# Designing a nanobody against a HicB-like antitoxin

The target is a bacterial protein containing a HicB-like antitoxin domain, a fold associated with toxin-antitoxin systems. The site is a helix face mixing greasy and charged side chains, flanked by loops.

Target sequence: MISSHHEYRGYVFTIEYVTEDPAFVVEFSDFPNIVTSGTTLSEAFQNACEALDLHLESLQKLRKRLPKPKHSLVVHTV

Starting nanobody: DVQLQESGGGSVQAGGSLTLSCTASGLNVGIREFGWYRQAPGKERELIATILWGGDPLYKDSVQGRFIITRDNTGDNTKSTVTLQMNRLKPEDTAVYYCNTELGSSRKETWGQGTRVTVSS

In silico complex, binder last:
């Protein structure tokens, strides 16, 4: 099982290989209803970026507030 | 390529209702975000509603509460049906209505012919 963490435009997403599909499946922390995937890690990453770009554009065109991005993939200490 | 076909347009008096339908086919159509757009004469095409795979709809303020976008997510990634229920129609809703998907390079080339909605006073 392969899982990796990425960031695009301040939003974090993960790509996980799911053997049952099979596919590299994308999950956005801030947009749980964006569903995309790819047959390779590179394709899944590209599809994630495109899906986010289009969704943010839709929010802007509809004059909706953008969700505030999660800050980090790691817990910060003082 | 995504192929799109809109239907359900027509003429109705103000206060009436219409239901538009969009059928889409193509590779990975079932996982795409869909939008309904409209273009009134002399105006730019505008986005009025979107729906994600999971059924998370967004609406332009002028149609919020009157229009309902829904989607049939029946497991076939090559086909999708998206519906726009339009209630309490007003003359300013008169336009040609288009559906489209916003994913990838095909988005600029995937406009259908649209379906005409005319709302009379």
């Amino acid at each position: 099982m392969i899982s990796s963490h990425h960031e695009y435009r301040g939003y974090v997403f993960t790509i996980e290989y799911v053997t049952e599909d099979p596919a590299f499946v994308v999950e956005f922390s801030d947009f749980p209803n964006i569903v995309t995937s790819g047959t390779t890690l590179s394709e899944a990453f590209q599809n994630a970026c495109e899906a986010l770009d289009l969704h943010l554009e839709s929010l802007q065109k509809l004059r909706k507030r953008l969700p505030k991005p999660k800050h980090s993939l790691v817990v910060h200490t003082v | 390529d995504v192929q799109l076909q809109e239907s359900g347009g027509g003429s109705v008096q103000a206060g009436g209702s219409l239901t538009l339908s969009c059928t889409a086919s193509g590779l990975n159509v079932g996982i795409r975000e869909f939008g309904w757009y409209r273009q009134a004469p002399g105006k730019e095409r505008e986005l009025i509603a979107t729906i994600l795979w999971g059924g998370d709809p967004l609406y332009k303020d002028s149609v919020q509460g009157r229009f309902i976008i829904t989607r049939d997510n029946t497991g076939d990634n090559t086909k999708s049906t998206v519906t726009l229920q339009m209630n309490r129609l007003k003359p300013e809703d008169t336009a040609v209505y288009y559906c489209n998907t916003e994913l990838g390079s095909s988005r600029k080339e995937t406009w259908g012919q649209g379906t005409r909605v005319t709302v009379s006073s």

Residues are numbered sequentially along each chain, without an antibody scheme. All structures and binding changes here are computed, and none is confirmed by measurement. Each candidate carries substitutions in the binder and is compared with the template, the best design so far.

## CDR2 and the target's loops

Problem: Binder Gly54 grazes target Asn33, binder Asp56 hydrogen-bonds to it, and binder Leu58 rests on target Leu59. Classify the effect of G54A+D56Y+L58T on affinity: enhancing, neutral, or detrimental?

Solution: Predicted detrimental, with no reliable pose. Tyrosine may crowd the Asn33 contact, and threonine offers less greasy surface than leucine.

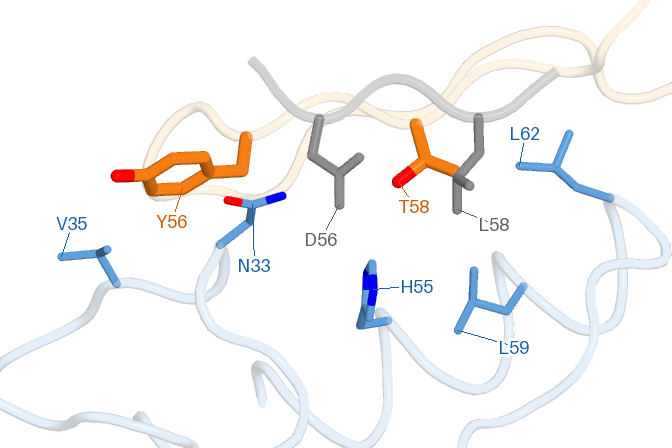
L58T and D56Y near target Asn33 and Leu59, with old side chains gray, new ones orange and target residues blue. Only one of the repeated predictions is pictured each time, with dashes for its possible hydrogen bonds; some don't hold up in repeat predictions, and the text doesn't count them.

Problem: Binder Leu52 packs against target Asn33 and His55, binder Leu58 meets target Leu59, and binder Leu103 has no steady partner. Does L52N+L58G+L103I render the binder less effective?

Solution: Yes, it is predicted to be less effective. Its placement is uncertain, but removing two contacting leucines plausibly costs hydrophobic packing.

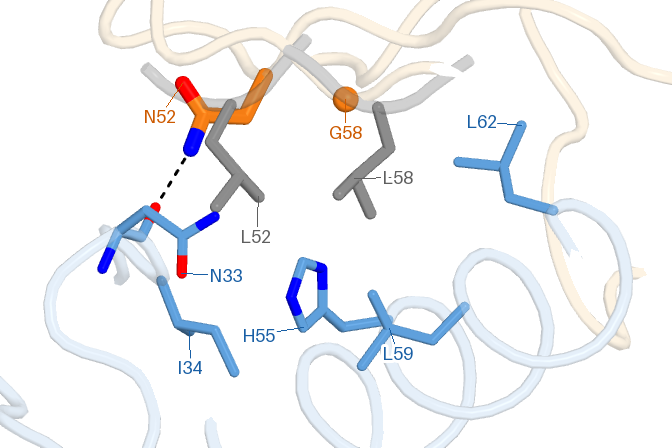
L52N and L58G beside target Asn33, His55 and Leu59.

Problem: Binder Asp56 bonds to target Asn33, binder Tyr59 makes a backbone hydrogen bond to target Lys64, and binder Arg107 lacks a lasting contact. What happens to binding in D56N+Y59H+R107K?

Solution: Predicted binding stays about level, so the template stands. The pose is unresolved, though asparagine can still hydrogen-bond and histidine keeps the same backbone.

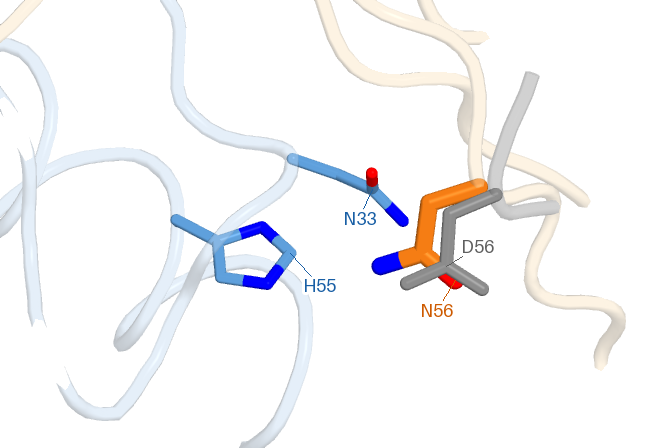
D56N overlaid on the template's pose, near target Asn33 and His55.

Problem: Binder Tyr59 holds target Lys64 through a backbone bond, while binder Leu103 has no regular contact. Is Y59E+L103G enhancing, neutral, or detrimental?

Solution: Roughly neutral in the prediction, and not adopted. No dependable pose emerges, but neither old side chain appears essential here.

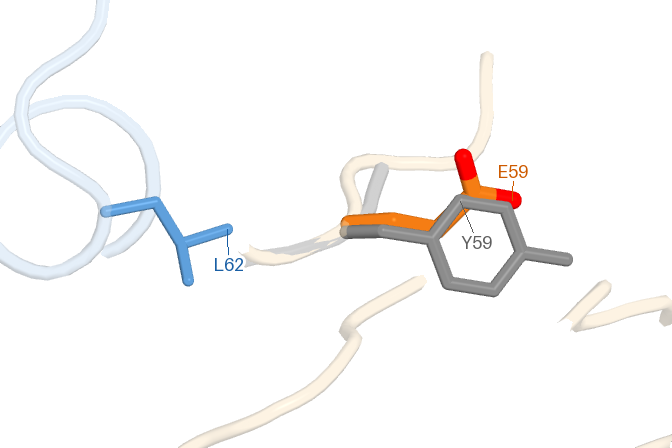
Y59E beside target Leu62.

Problem: Binder Leu58 touches target Leu59, binder Tyr59 bonds to target Lys64, and binder Arg107 is unpaired. Does L58Y+Y59L+R107V make the binder less effective?

Solution: Yes, weaker binding is predicted, without a clear pose. Position 58 may prefer leucine, since smaller and larger replacements both appear in poorer candidates, though never alone.

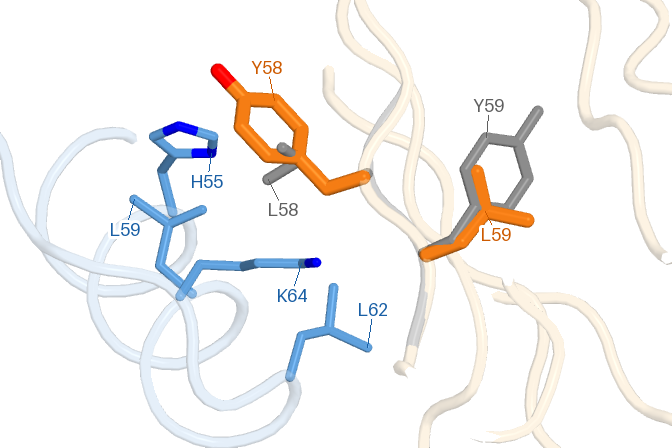
L58Y and Y59L near target Leu59, Leu62 and Lys64.

## Around target Asn33 and His55

Problem: Binder Leu52 lies against target Asn33 and His55, and binder Arg107 touches nothing consistently. What happens to binding in L52K+R107Y?

Solution: It is expected to go down. The geometry is uncertain, but burying a charge in place of leucine could be costly.

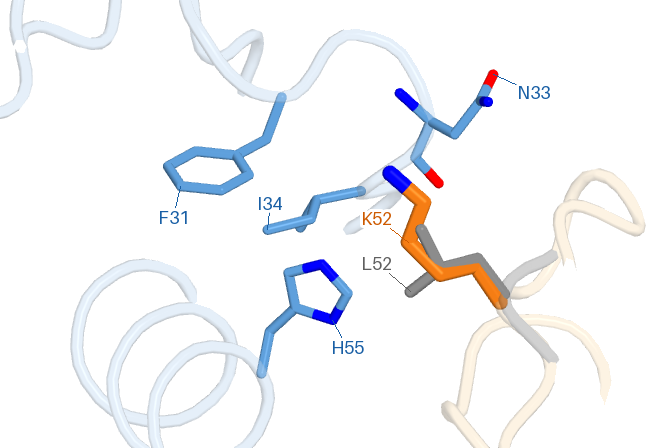
L52K overlaid on the template's pose, near target Phe31, Asn33 and His55.

Problem: Binder Leu52 and Asp56 both contact target Asn33, with Leu52 also on target His55. Classify L52R+D56N: enhancing, neutral, or detrimental?

Solution: Predicted detrimental, again with no settled pose. D56N has already appeared in a neutral candidate, so suspicion falls on another polar replacement of Leu52.

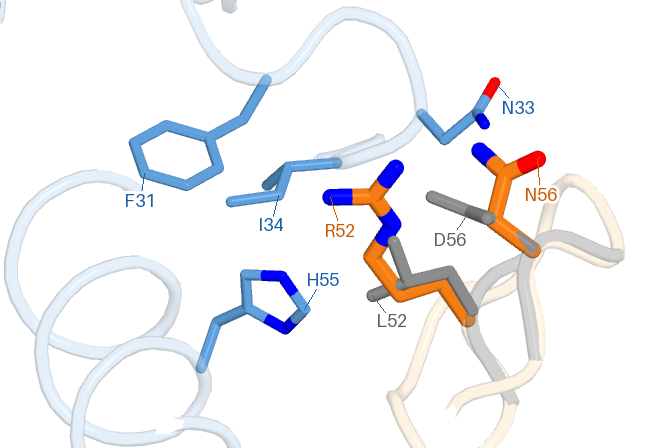
L52R and D56N overlaid on the template's pose, near target Asn33 and His55.

Problem: Binder Ile31 only brushes target Val35, Thr36 and Ser37, while binder Asp56 hydrogen-bonds to target Asn33. Does I31R+D56N render the binder less effective?

Solution: No, it is predicted to be far more effective, and it becomes the template. Binder Arg31 forms a salt bridge with target Glu43 and a hydrogen bond to target Asn47, while binder Asn56 packs against target Asn33.

The pose shifts. Binder Tyr37, Thr50 and Leu52 gain contacts with target Lys61, Ser58 and Leu54, respectively. Binder Glu33 loses its bond to target His55, and Leu52 leaves target Asn33. Arginine's reach toward polar partners may explain the gain, but neither substitution is tested alone.

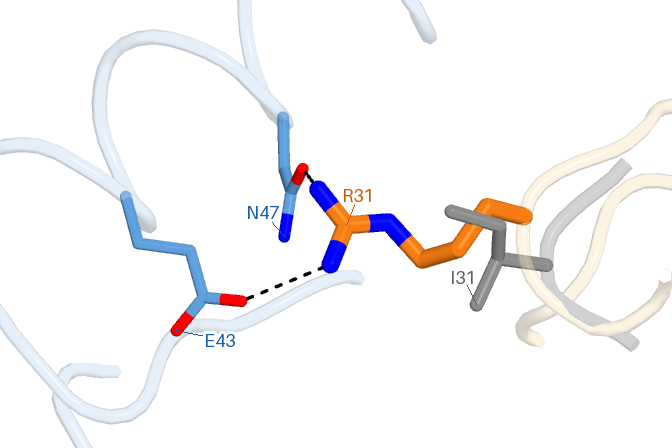
I31R with target Glu43 and Asn47, the old binder overlaid on the new pose.

Problem: Binder Asn56 rests on target Asn33. Binder Glu102 packs against target Leu54 near the like-charged target Glu57, and binder Gly104 skims target Glu50 and Leu54. What happens to binding in N56T+E102K+G104P?

Solution: Predicted binding falls sharply, and no trustworthy pose remains. Lysine might have relieved the charge repulsion, but any benefit is outweighed, for reasons the contacts cannot show.

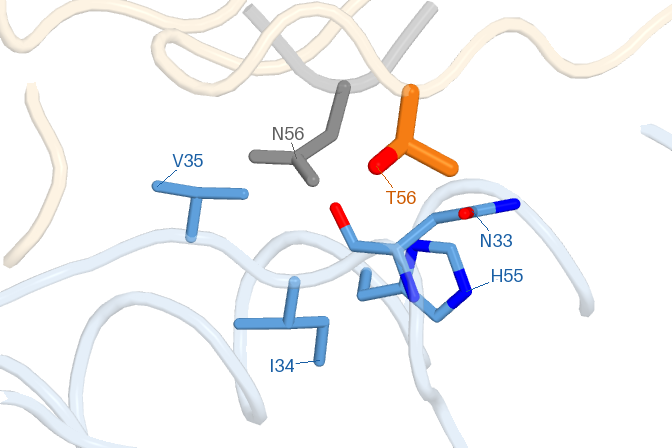
N56T near target Asn33, Val35 and His55.

Problem: Binder Glu33 packs against target Leu54 and hydrogen-bonds to target Ser58, while binder Gly55 has no steady contact. Is E33L+G55V enhancing, neutral, or detrimental?

Solution: Strongly detrimental in the prediction. Binder Leu33 keeps the Leu54 contact, binder Val55 meets target Asn33, Ile34 and His55, and binder Gly54 gains backbone bonds to target Val35 and Thr36. However, binder Arg31 loses its salt bridge, and binder Trp53 loses target Thr36 and Ala51. Valine may push the loop out of place.

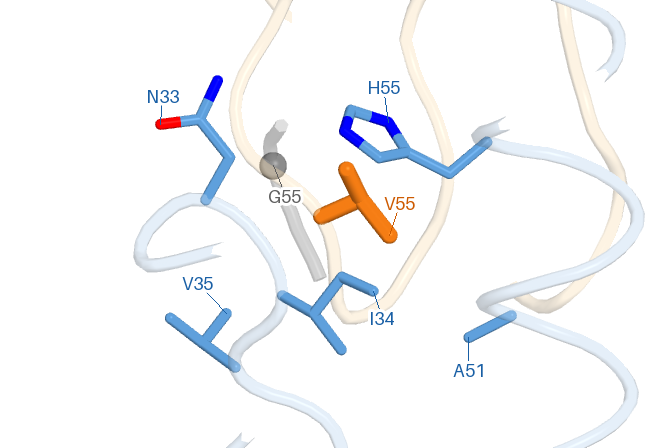
G55V against target Asn33, Ile34 and His55, the old binder overlaid on the new pose.

Problem: Binder Gly55 has no fixed partner, and binder Gly104 lightly touches target Glu50 and Leu54. Does G55V+G104P make the binder less effective?

Solution: Yes, much less effective by prediction. Binder Pro104 packs against target Leu54, and Val55 makes the same contacts as before. The Arg31 salt bridge and the bond from binder Trp53 to target Thr36 vanish again, suggesting that valine's new contacts displace better ones.

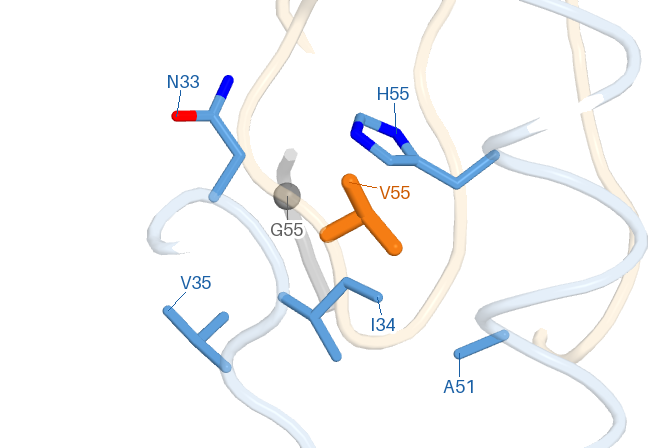
G55V near target Asn33, Val35 and His55, the old binder overlaid on the new pose.

## The helix face

Problem: Binder Gly104 grazes target Glu50 and Leu54, and binder Ser105 just reaches Glu50. What happens to binding in G104P+S105R?

Solution: It is predicted to go down. Binder Pro104 packs against both target residues and binder Arg105 forms a salt bridge with Glu50, but binder Arg31 loses target Glu43. These contacts do not clearly explain the decline.

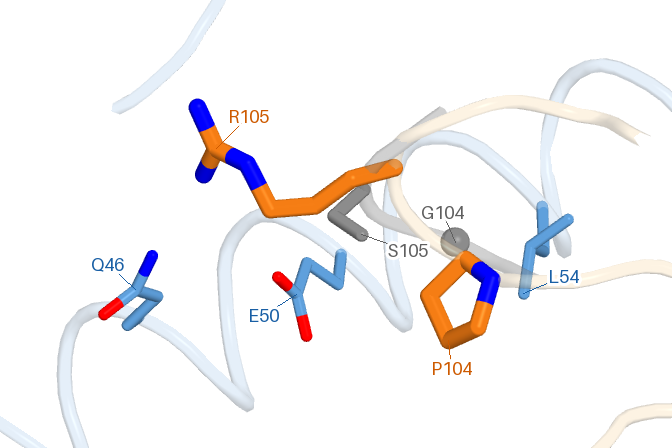
G104P and S105R beside target Gln46, Glu50 and Leu54.

Problem: Binder Gly55 makes no stable contact, and binder Asn56 leans on target Asn33. Classify G55V+N56T: enhancing, neutral, or detrimental?

Solution: Predicted to be severely detrimental, with no convincing pose. Glycine and asparagine readily adopt tight turns, which two beta-branched residues may resist.

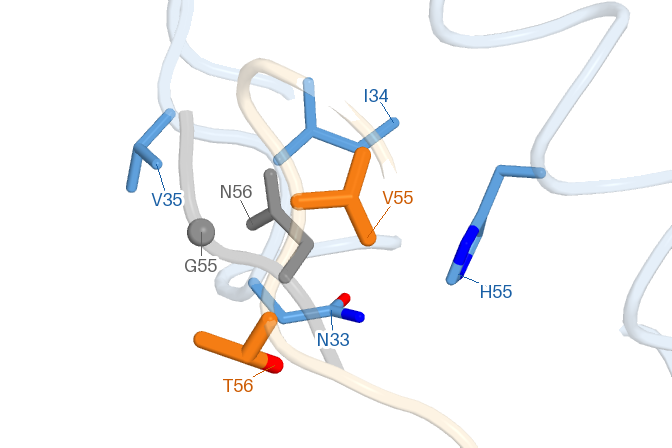
N56T and G55V near target Asn33, Ile34 and Val35.

Problem: Binder Arg31 engages target Glu43 and Asn47, binder Leu52 packs against target Leu54 and His55, and binder Ser105 brushes target Glu50. Does R31L+L52P+S105G render the binder less effective?

Solution: Yes, predicted binding is far weaker, and the pose is undetermined. Leucine cannot make arginine's polar bonds, and proline may distort CDR2.

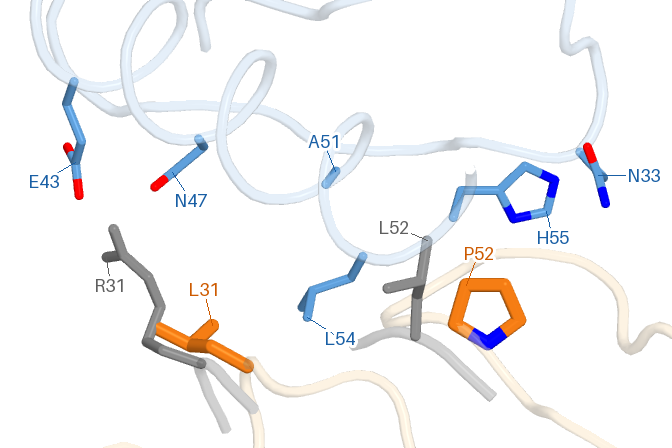
L52P and R31L near target Glu43, Asn47, Leu54 and His55.

Problem: Binder Glu33 contacts target Leu54 and Ser58, while binder Gly104 and Ser105 sit loosely by target Glu50. What happens to binding in E33L+G104P+S105R?

Solution: It is predicted to go up, making this the template. Binder Leu33 and Pro104 pack against target Leu54, and binder Arg105 pairs with target Glu50. Binder Leu52 gains target Ala51, and binder Arg107 forms a salt bridge with target Asp53, despite nearing target Arg9.

Only E33L separates this candidate from the poorer G104P+S105R. Leucine probably suits the greasy Leu54 better than glutamate does, although it does not rescue the candidate carrying G55V.

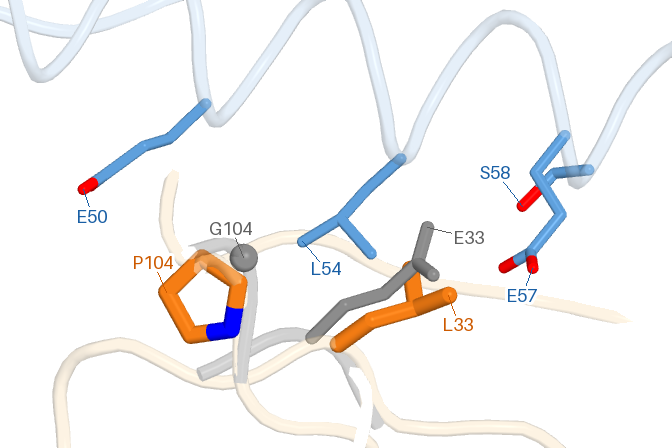
E33L and G104P around target Glu50, Leu54 and Ser58.

Problem: Binder Trp53 hydrogen-bonds to target Thr36 and covers target Glu50, Ala51 and Leu54. Binder Asn56 shares a backbone bond with target Asn33, and binder Arg105 pairs with Glu50. Is W53L+N56L+R105A enhancing, neutral, or detrimental?

Solution: Heavily detrimental, as computed. Binder Leu53 only grazes target Val35, Leu56 keeps the packing without the bond, and Ala105 loses contact. New salt bridges, from binder Arg31 to target Glu50 and binder Glu102 to target Lys61, apparently cannot make up for these losses.

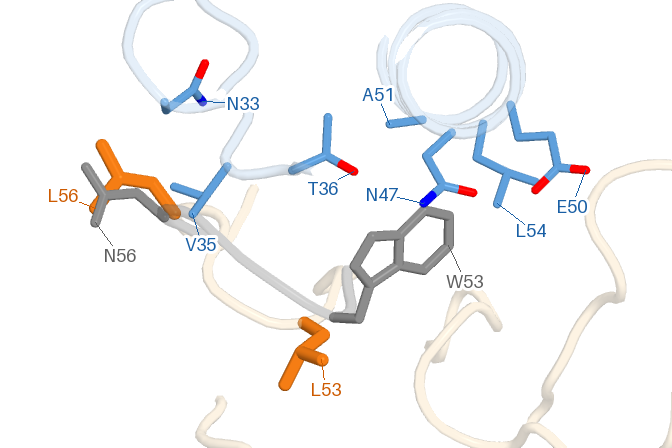
W53L and N56L near target Asn33, Thr36, Ala51 and Leu54.

## Contacts across the binder's loops

Problem: Binder Leu33 sits on target Leu54, and binder Tyr59 makes its backbone bond to target Lys64. Does L33Y+Y59S make the binder less effective?

Solution: Yes, a large loss is predicted, with no reliable placement. Position 59 has tolerated change before, so tyrosine may be too bulky at 33.

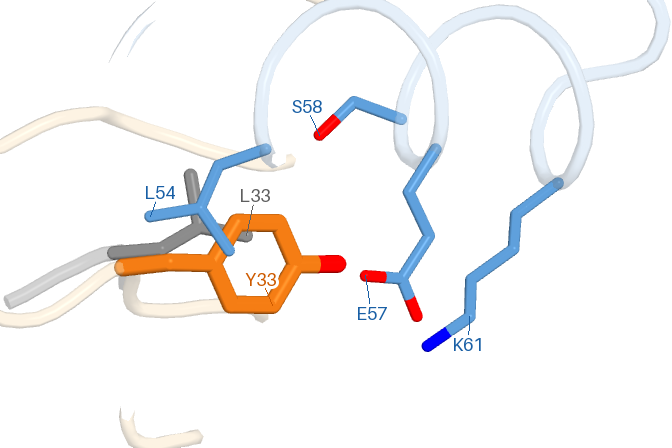
L33Y near target Leu54, Glu57, Ser58 and Lys61.

Problem: Binder Trp53 spans target Thr36, Glu50, Ala51 and Leu54. Binder Gly55 skims target Asn33 and Val35, and binder Glu102 touches Leu54. What happens to binding in W53Q+G55Y+E102F?

Solution: It is expected to drop steeply, and the pose is unclear. Losing tryptophan's broad ring and crowding position 55 could both contribute.

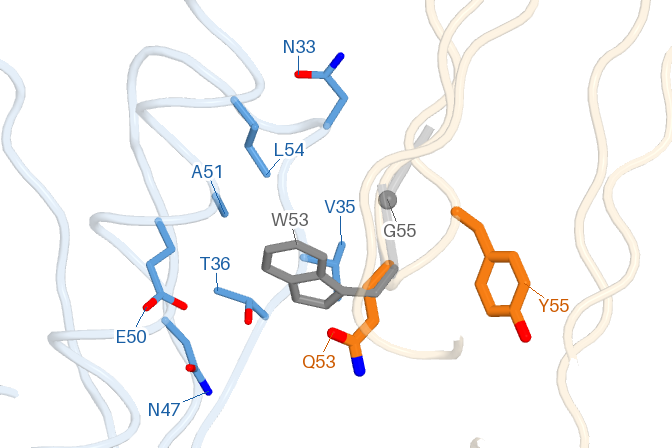
W53Q and G55Y overlaid on the template's pose, near target Val35, Thr36 and Leu54.

Problem: Binder Arg31 bonds to target Asn47, binder Tyr59 bonds to target Lys64, and binder Arg107 pairs with target Asp53 and Glu57. Classify R31P+Y59K+R107S: enhancing, neutral, or detrimental?

Solution: Predicted to be strongly detrimental. Binder Lys59 keeps the backbone bond, but Pro31 only brushes the helix and Ser107 has no steady partner. Binder Asn56 also loses its backbone bond. Removing two arginines from an acidic surface probably outweighs the new salt bridge between binder Glu102 and target Lys61.

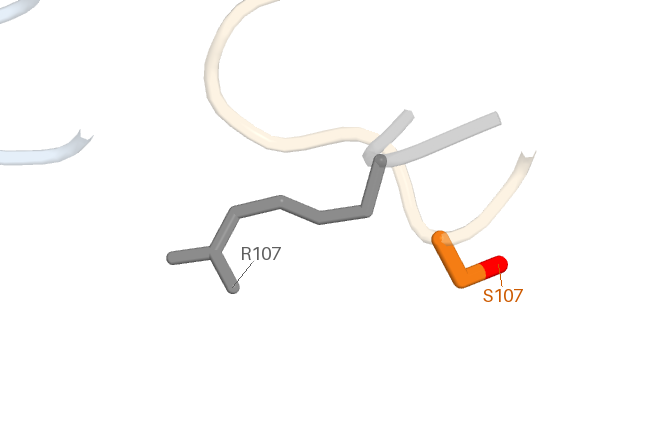
R107S with the old binder overlaid on the new pose and no target residue close enough to draw.

## What the target wants

The best design carries I31R+E33L+D56N+G104P+S105R. It is predicted to bind far better than the start, with a moderately confident interface.

Final sequence: DVQLQESGGGSVQAGGSLTLSCTASGLNVGRRLFGWYRQAPGKERELIATILWGGNPLYKDSVQGRFIITRDNTGDNTKSTVTLQMNRLKPEDTAVYYCNTELPRSRKETWGQGTRVTVSS

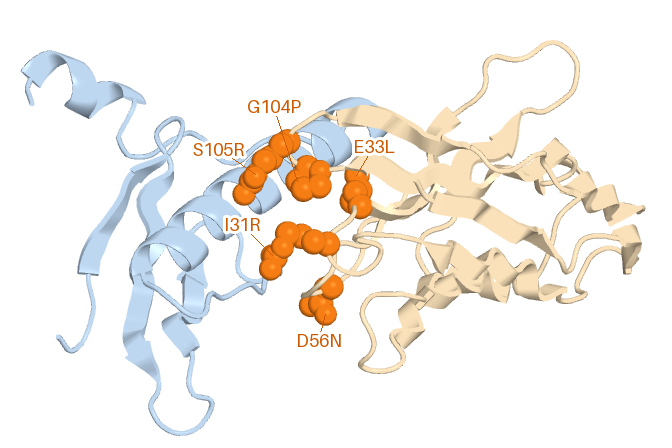
The final complex, with the target pale blue, the binder pale orange and changed side chains as orange spheres.

The predictions favor a greasy center around target Leu54, built from binder Leu33, Leu52, Trp53 and Pro104. Binder Leu47 and Leu58 extend the packing to target Leu62.

Around that center, they favor matching polar groups. Binder Arg31 bonds to target Asn47, while binder Arg105 and Arg107 face target Glu50, Asp53 and Glu57. Binder Asp61 and Glu109 pair with target Lys64 and Lys61, respectively. Pro104 and Arg105 appear in an improved candidate only alongside Leu33.

The predictions also favor glycine at binder position 55 and asparagine at 56, while the backbone contact at 59 looks more tolerant. They disfavor polar residues or proline at 52, bulk at 55, tyrosine at 33, and replacing Arg31, Trp53 or Leu58. These preferences are inferred from combined substitutions, so each remains tentative.